Interviewer: What is the target, and where does the binder sit?

Designer: It is a bacterial DUF3301 domain-containing protein. An antibody Fv is modelled against its strands, a neighbouring helix and loops. Every structure and change in binding described here is computed, not measured.

Interviewer: The target sequence is: MNPTEGLLLAGLAGLGVFWWDGLQKRELALQAARRVCEQAGVQFLDDTVALRKMALRRDPDMRARVYREYSFEYSSVGDDRQAGRVYLLGNKLLSADLLS

The starting Fv is: VH: QVQLVQSGAEVKKPGASVKVSCKASGYTFTDYSINWVRQATGQGLEWMGWMNPEDGDTGYAQKFQGRVTMTRNTSISTAYMELSSLRSEDTAVYYCARTAYHFLEYLFHGMSVWGQGTTVTVSS VL: QSVLTQPPSVSAAPGQKVTISCSGSLSLIAFNLVYWYQQLPGTAPKLLIYSDDDRPSGIPDRFSGSKSGTSATLGITGLQTGDEADYYCGTTGSSRNPGLVFGGGTKLTVL

Here is the predicted structure of the unmutated complex.
């Protein structure tokens, strides 16, 4: 294998890990959106969870953590669409909020 | 070392204003938000507001809206809280505190570094 | 009358374990991170636990945090007389009621 082929394979593996991590975090956000909607007695609208922002943030011990912010929508009366947000830092739920 | 050093104690008459300073050192001042929290003698902690030192954006607790102004001077890494129309109920220790995470929005929570406190006494 | 409820006081002997509770709504506790602060007499508060259960550098592992449902708990083992202090829990409000929210505080007495 020449050096160029080695670099391409490493790059593809890195993209795969990045994609997998994103799928795991989206699942966490989806679960949080469902839970906050269930507890508030509103209807979570499936397939509305979307990544809105991604950034690196430092924790109190100066470690870099990936911050992710997701939007979702819910319905309180059956024909409306209201906005919600889920905020993640790494694997931790920072906040889940029904914006209205 | 990360540190917040506040201005000294103040004694004020009702109706006056007070401006407390909070000088930051040991970190990049514009990377973390500053909160102001006060505590009357024998009482709990009361949040007053936050200030984003990067752009000067602020959010104030409803109780203080219209009486409080939080500002900063980034060239000297200093935050300020000014409280106007002072009453005897405003007698308290006022703290500045930096957020725990590298966040500028109110959404990151908790305060890892606290100033030493500034006693403000309002008496006639 | 804090929206986060803590017992006003707790006590225990040196060497024992104590827990301090912090109760609130699901939006305040389950859907936000909980922080704990220690305030020794005559001093500023100090961060003790961040993000529910993480300890900052320099905080001994005899301090711990946990949460479940609408309640967060600070645990202190191996009590020392120097642990006598006021303890506050804190979270963030929502977009409808923004700002930091503190519990009313718990005075720990070491007997």
């Amino acid at each position: 294998m020449n050096p160029t082929e080695g670099l391409l394979l490493a790059g593809l593996a890195g993209l795969g890990v990045f994609w997998w991590d994103g799928l795991q975090k989206r699942e966490l956000a989806l679960q949080a959106a469902r839970r906050v909607c269930e507890q508030a007695g509103v209807q979570f609208l499936d397939d509305t969870v979307a990544l809105r922002k991604m950034a690196l943030r430092r924790d109190p011990d100066m470690r870099a953590r990936v911050y992710r912010e997701y939007s979702f929508e819910y319905s309180s009366v059956g024909d409306d669409r209201q906005a919600g947000r889920v905020y993640l830092l790494g694997n931790k739920l920072l906040s889940a909020d029904l914006l209205s | 070392q990360v540190q917040l050093v506040q201005s000294g104690a103040e004694v004020k008459k009702p109706g006056a204003s007070v401006k407390v300073s909070c000088k930051a050192s040991g970190y990049t001042f514009t990377d973390y938000s500053i909160n102001w929290v006060r505590q009357a003698t024998g009482q709990g902690l009361e949040w007053m507001g936050w200030m984003n030192p990067e752009d000067g954006d602020t959010g104030y607790a409803q109780k203080f809206q219209g009486r409080v102004t939080m500002t900063r001077n980034t060239s000297i890494s200093t935050a300020y809280m000014e409280l106007s129309s002072l009453r005897s109920e405003d007698t308290a220790v006022y703290y500045c505190a930096r957020t725990a995470y590298h966040f500028l929005e109110y959404l990151f929570h908790g305060m890892s570094v606290w100033g030493q406190g500034t006693t403000v006494t309002v008496s006639s | 009358q804090s929206v986060l409820t803590q017992p006003p006081s707790v006590s225990a002997a040196p060497g024992q374990k104590v827990t301090i509770s912090c109760s609130g709504s699901l939006s305040l506790i389950a859907f936000n991170l909980v922080y704990w602060y220690q305030q020794l007499p005559g001093t500023a508060p100090k961060l003790l636990i961040y993000s529910d259960d993480d300890r900052p550098s320099g905080i001994p592992d005899r301090f711990s945090g946990s949460k479940s449902g609408t309640s967060a708990t600070l645990g202190i083992t191996g009590l020392q007389t120097g642990d006598e202090a006021d303890y506050y829990c804190g979270t963030t409000g929502s977009s409808r009621n923004p700002g930091l929210v503190f519990g009313g505080g718990t005075k720990l007495t070491v007997l």

Designer: Numbering runs sequentially along each chain. Binder residues carry VH or VL; unprefixed residues are the target's. The parent sequence means the best design so far.

Interviewer: True or false: with VL F31K + VL N32P + VL L33I + VL Y50H, the Fv no longer binds as well as the parent sequence.

Designer: True, predicted binding is far weaker. Originally, VL F31 and VL L33 form backbone hydrogen bonds with A96 and L94, VL N32 bonds to S95, and VL Y50 meets P60 and D61. The variant cannot be placed reliably. Proline may distort the backbone pairing, but its effect isn't isolated.

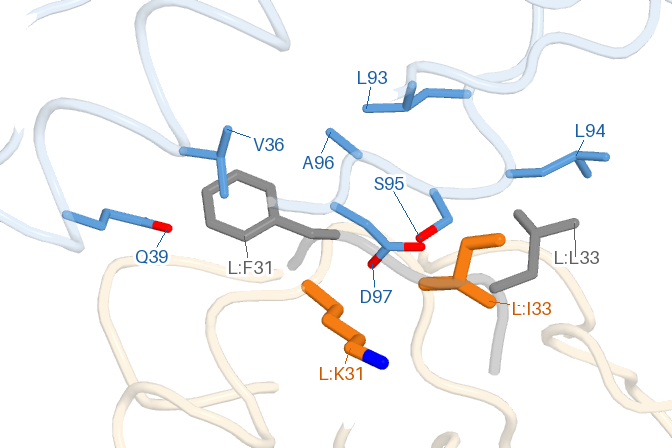
VL F31K and VL L33I near V36, L94 and A96, with old side chains gray, new ones orange and target residues blue. These views use one predicted model apiece and draw its polar contacts as dashes; only those that persist from model to model count as bonds in the text.

Interviewer: What happens to binding with VL L26T + VL S94K?

Designer: It is predicted to stay roughly unchanged. VL T26 rests against Q39 as leucine does. VL K94 adds a hydrogen bond to S95 and closer contact with D97, without evident benefit, so the parent sequence stays.

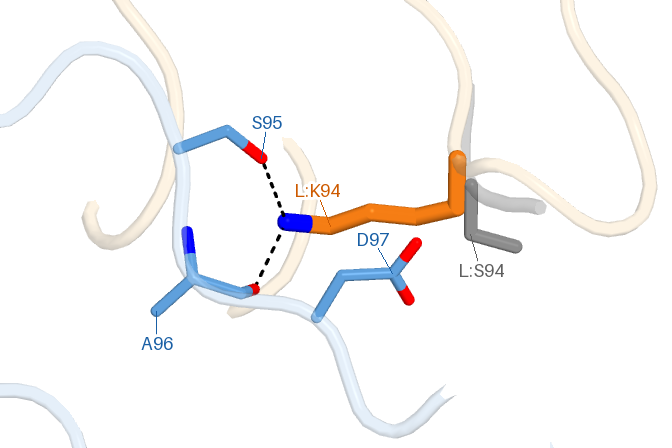
VL S94K beside S95, A96 and D97.

Interviewer: Is the VH Y32A + VL F31M variant a stronger or weaker binder?

Designer: Much weaker, by prediction, with no dependable placement. In the parent sequence, VH Y32 only grazes R58 and M62, while VL F31 lies against the helix at R35, V36 and Q39. Losing either ring could be responsible.

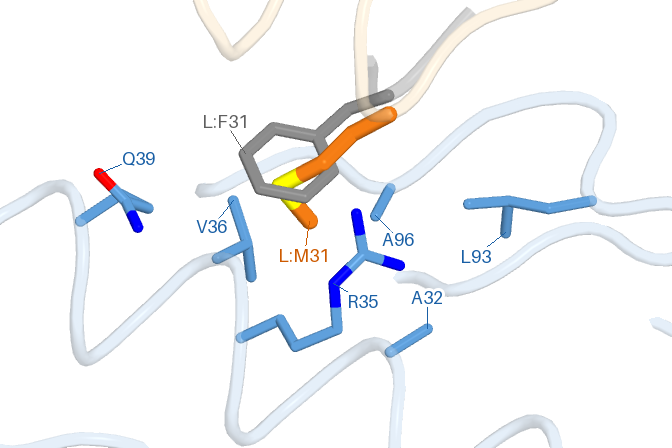
VL F31M, overlaid on the earlier design's pose, near R35, V36 and Q39.

Interviewer: True or false: VH H102E + VL F31N weakens binding.

Designer: False; predicted binding improves, and this becomes the parent sequence. VH E102 loses histidine's packing on R57 but keeps the backbone pairing with R58 and adds a hydrogen bond to that backbone. VL N31 trades aromatic packing for a hydrogen bond to Q39, still pairing with A96. Either polar replacement could supply the gain.

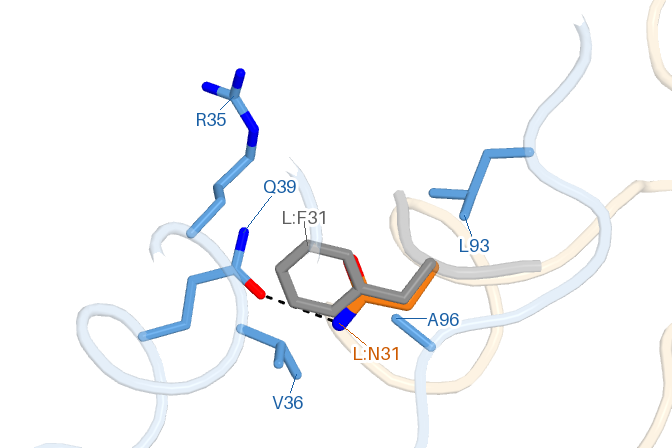
VL F31N among R35, V36, Q39 and A96.

Interviewer: What happens if we go with VH F103Y + VL N31Y?

Designer: Little changes in the prediction, so neither is kept. VH Y103 exchanges packing on R57, Y67 and L94 for a backbone hydrogen bond to R57. VL Y31 regains helix packing but loses the bonds to Q39 and A96. These trades may cancel.

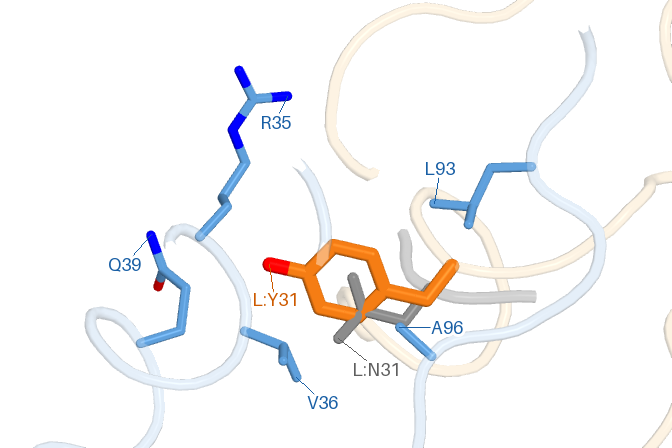
VL N31Y near R35, V36 and A96.

Interviewer: Is VH Y32K + VL R96S stronger or weaker than the parent sequence?

Designer: Far weaker, as modelled, and its position is uncertain. Serine probably cannot reach the S100 backbone as VL R96 does, though replacing VH Y32 beside R58 and M62 may also matter.

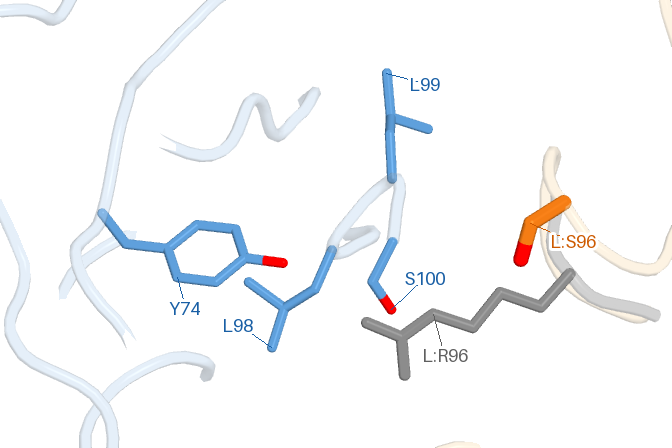
VL R96S with Y74, L98 and S100.

Interviewer: True or false: VH A100H + VL Y50L + VL S57D + VL S94N binds less well.

Designer: True, by a large predicted margin, with no trustworthy arrangement to inspect. Leucine cannot reproduce the hydrogen bonds from VL Y50 to D61 and R63, and VL D57 might repel D61. VH H100 could crowd D59 and P60, while the replaced VL S94 only brushes D97.

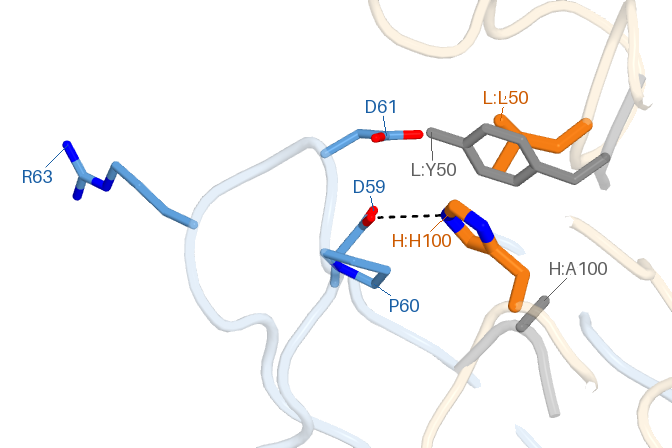
VL Y50L and VH A100H around D59, P60, D61 and R63.

Interviewer: What does VH Y32L + VL A30M do to binding?

Designer: Computed binding falls sharply, and no reliable complex emerges. VH Y32 only skims R58 and M62, as VL A30 does L93, so the contacts don't explain the loss.

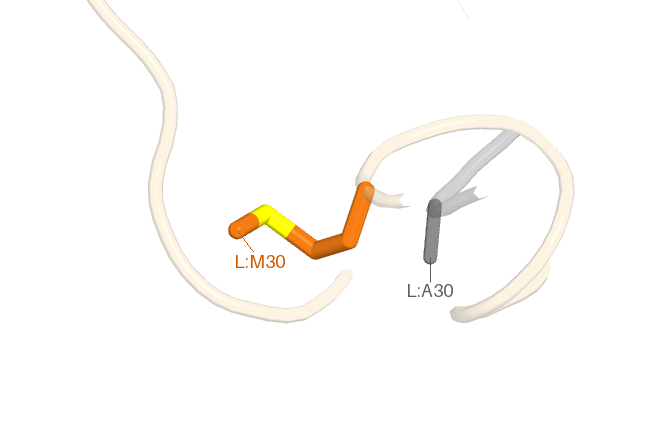
VL A30M, with no target residue close enough to draw.

Interviewer: Stronger or weaker with VH E102N + VL N31E?

Designer: Neither; it is predicted to be on par, and the parent sequence stays. VH N102 still bonds to the R58 backbone. VL E31 gains a salt bridge with R35 but gives up the bonds to Q39 and A96, perhaps an even exchange.

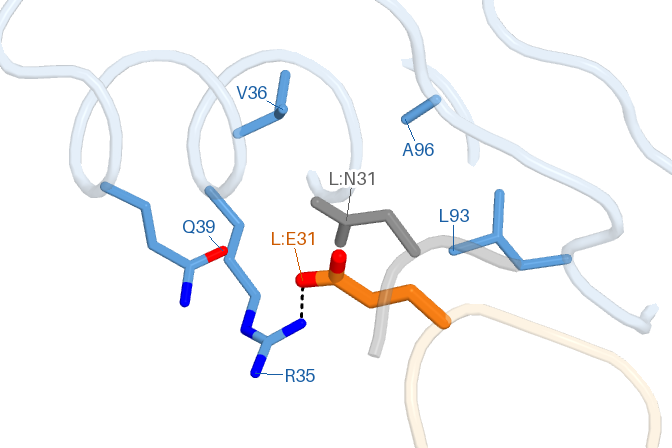
VL N31E beside R35, Q39 and L93.

Interviewer: True or false: VH E102Q + VL N31S + VL L33A + VL S51D costs binding strength.

Designer: False; it is expected to bind better and becomes the parent sequence. VL S31 loses the Q39 bond but touches V36 and keeps the A96 pairing. VL A33 drops leucine's contact with K92 and pairs with the L94 backbone. Small side chains may let this loop settle against the strand. Meanwhile, VH Q102 bonds through backbone to R57 instead of R58, and VL D51 stays against K92 without the earlier backbone bond.

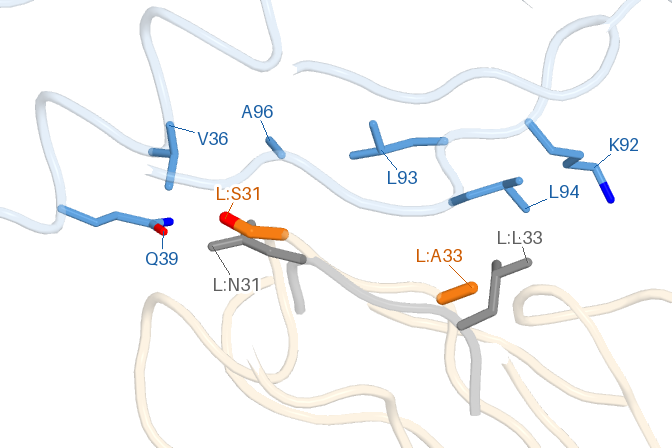
VL N31S and VL L33A near V36, L94 and A96.

Interviewer: What happens with VL D51R + VL S94Y?

Designer: Predicted binding gets weaker. VL R51 keeps contact with K92, reaches L94 and bonds to the L89 backbone, but brings positive charge close to R65 and K92. Repulsion plausibly outweighs those gains. VL Y94, like serine, hardly meets D97.

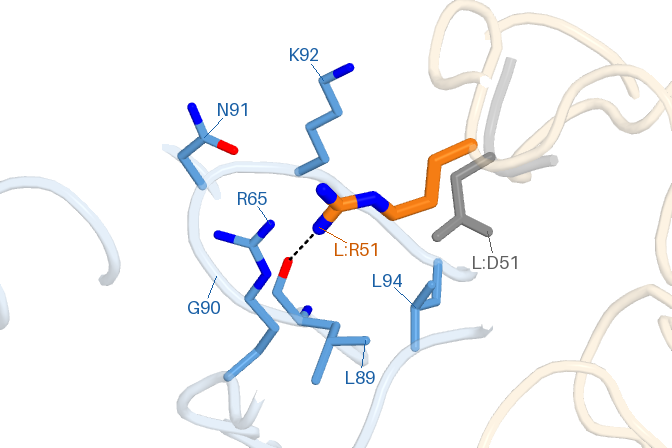
VL D51R among R65, L89, K92 and L94.

Interviewer: Is the VL N32D + VL Y50F variant stronger or weaker?

Designer: Much weaker in the prediction, although both edits look conservative. VL D32 still bonds to S95. VL F50 lies against D59 and P60 but lacks the hydroxyl, and the hydrogen bond to R63 disappears. That loss or the new negative charge could be costly; the contacts alone hardly explain so large a drop.

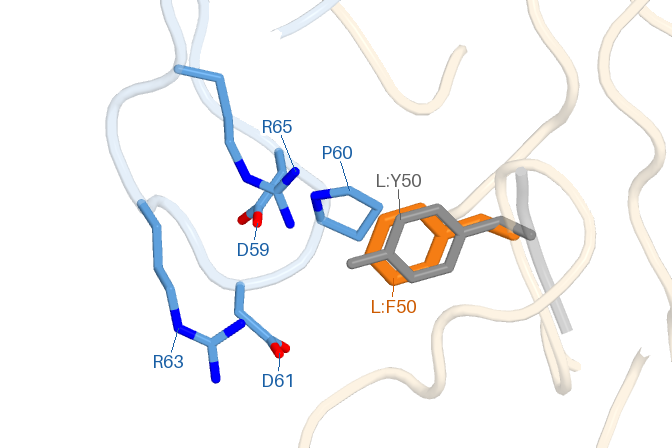
VL Y50F beside D59, P60 and R63.

Interviewer: True or false: with VH Q102E + VL D51S, binding falls below that of the parent sequence.

Designer: False; modelled binding improves, and both reversions carry forward. VH E102 rests on R58 and bonds to its backbone, replacing glutamine's link to R57. VL S51 touches K92 as aspartate does. Glutamate may suit its arginine-rich surroundings, though the edits aren't separated.

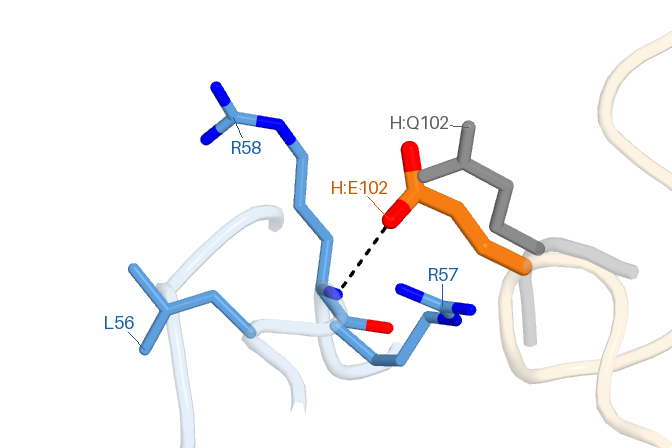
VH Q102E alongside L56, R57 and R58.

Interviewer: What becomes of binding with VH Y106F + VL S57N?

Designer: It is computed to be about the same, so neither is kept. VH Y106 sits against Y87, L94 and S95, whereas phenylalanine only grazes Y87. VL N57 retains the backbone bond to D61 and adds packing there, possibly compensating.

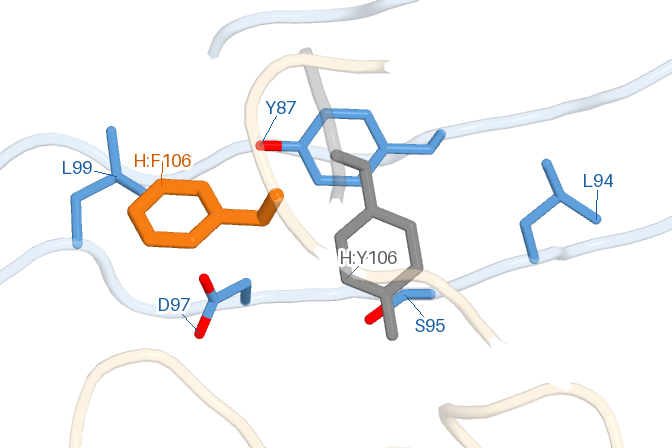
VH Y106F near Y87, L94 and S95.

Interviewer: Stronger or weaker with VH Y101H + VH E102R + VL L26S + VL S95R?

Designer: Far weaker, the prediction says. VH R102 loses the R58 contacts and puts positive charge beside R57. VH H101 no longer reaches L94, and VL R95 forfeits serine's hydrogen bonds to D97. Any of these could hurt, and the new backbone bond between VL S26 and Q39 apparently cannot compensate.

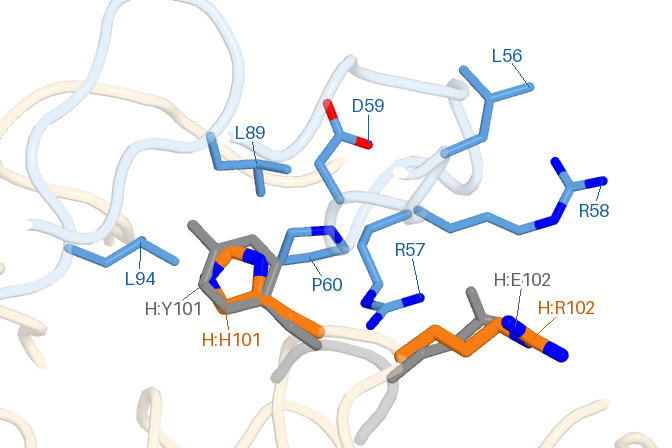
VH Y101H and VH E102R with R57, R58, P60 and L94.

Interviewer: True or false: VH Y101M + VH E105Y + VH Y106F + VL L26S binds less well.

Designer: False; predicted binding is about equal, and the parent sequence stays. VH M101 keeps L89 and L94 but releases D59 and P60. VH Y105 and VH F106 make no lasting contact. Removing VH E105 sacrifices a salt bridge with R52 but may relieve repulsion from E69, while VL S26 gains a backbone bond to Q39.

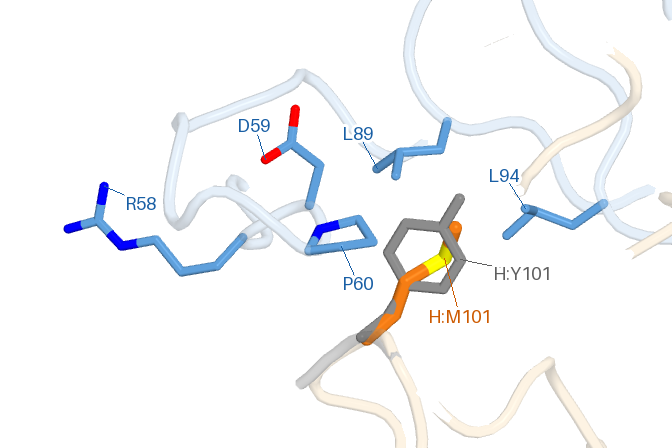
VH Y101M near D59, P60, L89 and L94.

Interviewer: What happens if we choose VL S27G + VL Y35W?

Designer: Essentially nothing changes in predicted binding, and neither is kept. VL G27 skims Q39 as serine does, and VL W35 loses only a faint contact with L94. Both positions seem peripheral.

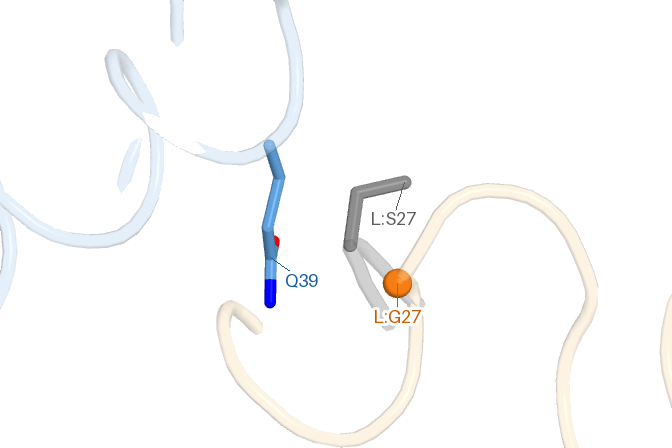
VL S27G beside Q39.

Interviewer: Is VH A100R + VL D54Y stronger or weaker than the parent sequence?

Designer: Much weaker, as computed. Where alanine makes only light contact, VH R100 forms salt bridges with D59 and D61. But the Fv shifts, separating VH Y101 from P60 and VH E102 from R58. VL Y54 also replaces a salt bridge to K92 with simple packing. New charge pairs may not repay a disturbed fit.

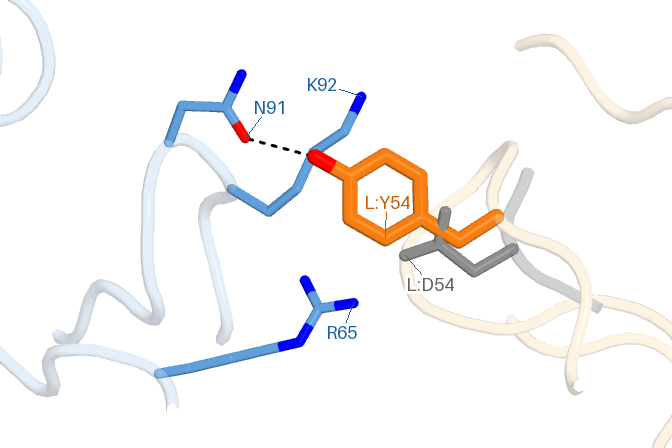
VL D54Y near R65, N91 and K92.

Interviewer: Which design comes out best overall?

Designer: The one carrying VH H102E + VL F31S + VL L33A. It is predicted to bind far better than the start, with moderate confidence in its interface. Its sequence is: VH: QVQLVQSGAEVKKPGASVKVSCKASGYTFTDYSINWVRQATGQGLEWMGWMNPEDGDTGYAQKFQGRVTMTRNTSISTAYMELSSLRSEDTAVYYCARTAYEFLEYLFHGMSVWGQGTTVTVSS VL: QSVLTQPPSVSAAPGQKVTISCSGSLSLIASNAVYWYQQLPGTAPKLLIYSDDDRPSGIPDRFSGSKSGTSATLGITGLQTGDEADYYCGTTGSSRNPGLVFGGGTKLTVL

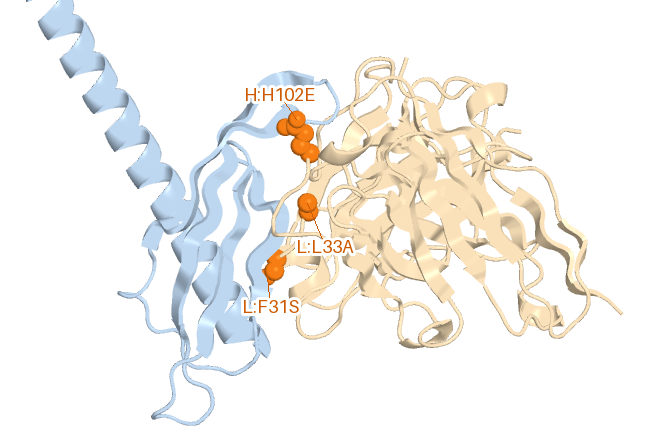
The final complex, with the target pale blue, the binder pale orange and side chains that differ from the start as orange spheres.

Interviewer: What does this target want from a binder?

Designer: The predictions favor small side chains at VL 31 and VL 33, taken together, with their backbones paired to A96 and L94. Polar VL N32 and VL S95 bond to S95 and D97 on that strand, and the long VL R96 reaches Y74 and S100. Acidic VL D53 and VL D54 pair with K92.

On VH, they favor glutamate at VH 102 beside R58, and a sizeable hydrophobic side chain at VH 101 over L89 and L94. They also support keeping VL Y50 against P60, along with VH Y32 and the small VH A100: every variant replacing one fares far worse, though always alongside other edits.

They argue against positive charge at VH 102 or VL 51, where the target is already basic, against proline in the strand-pairing loop, and against added bulk that displaces existing contacts.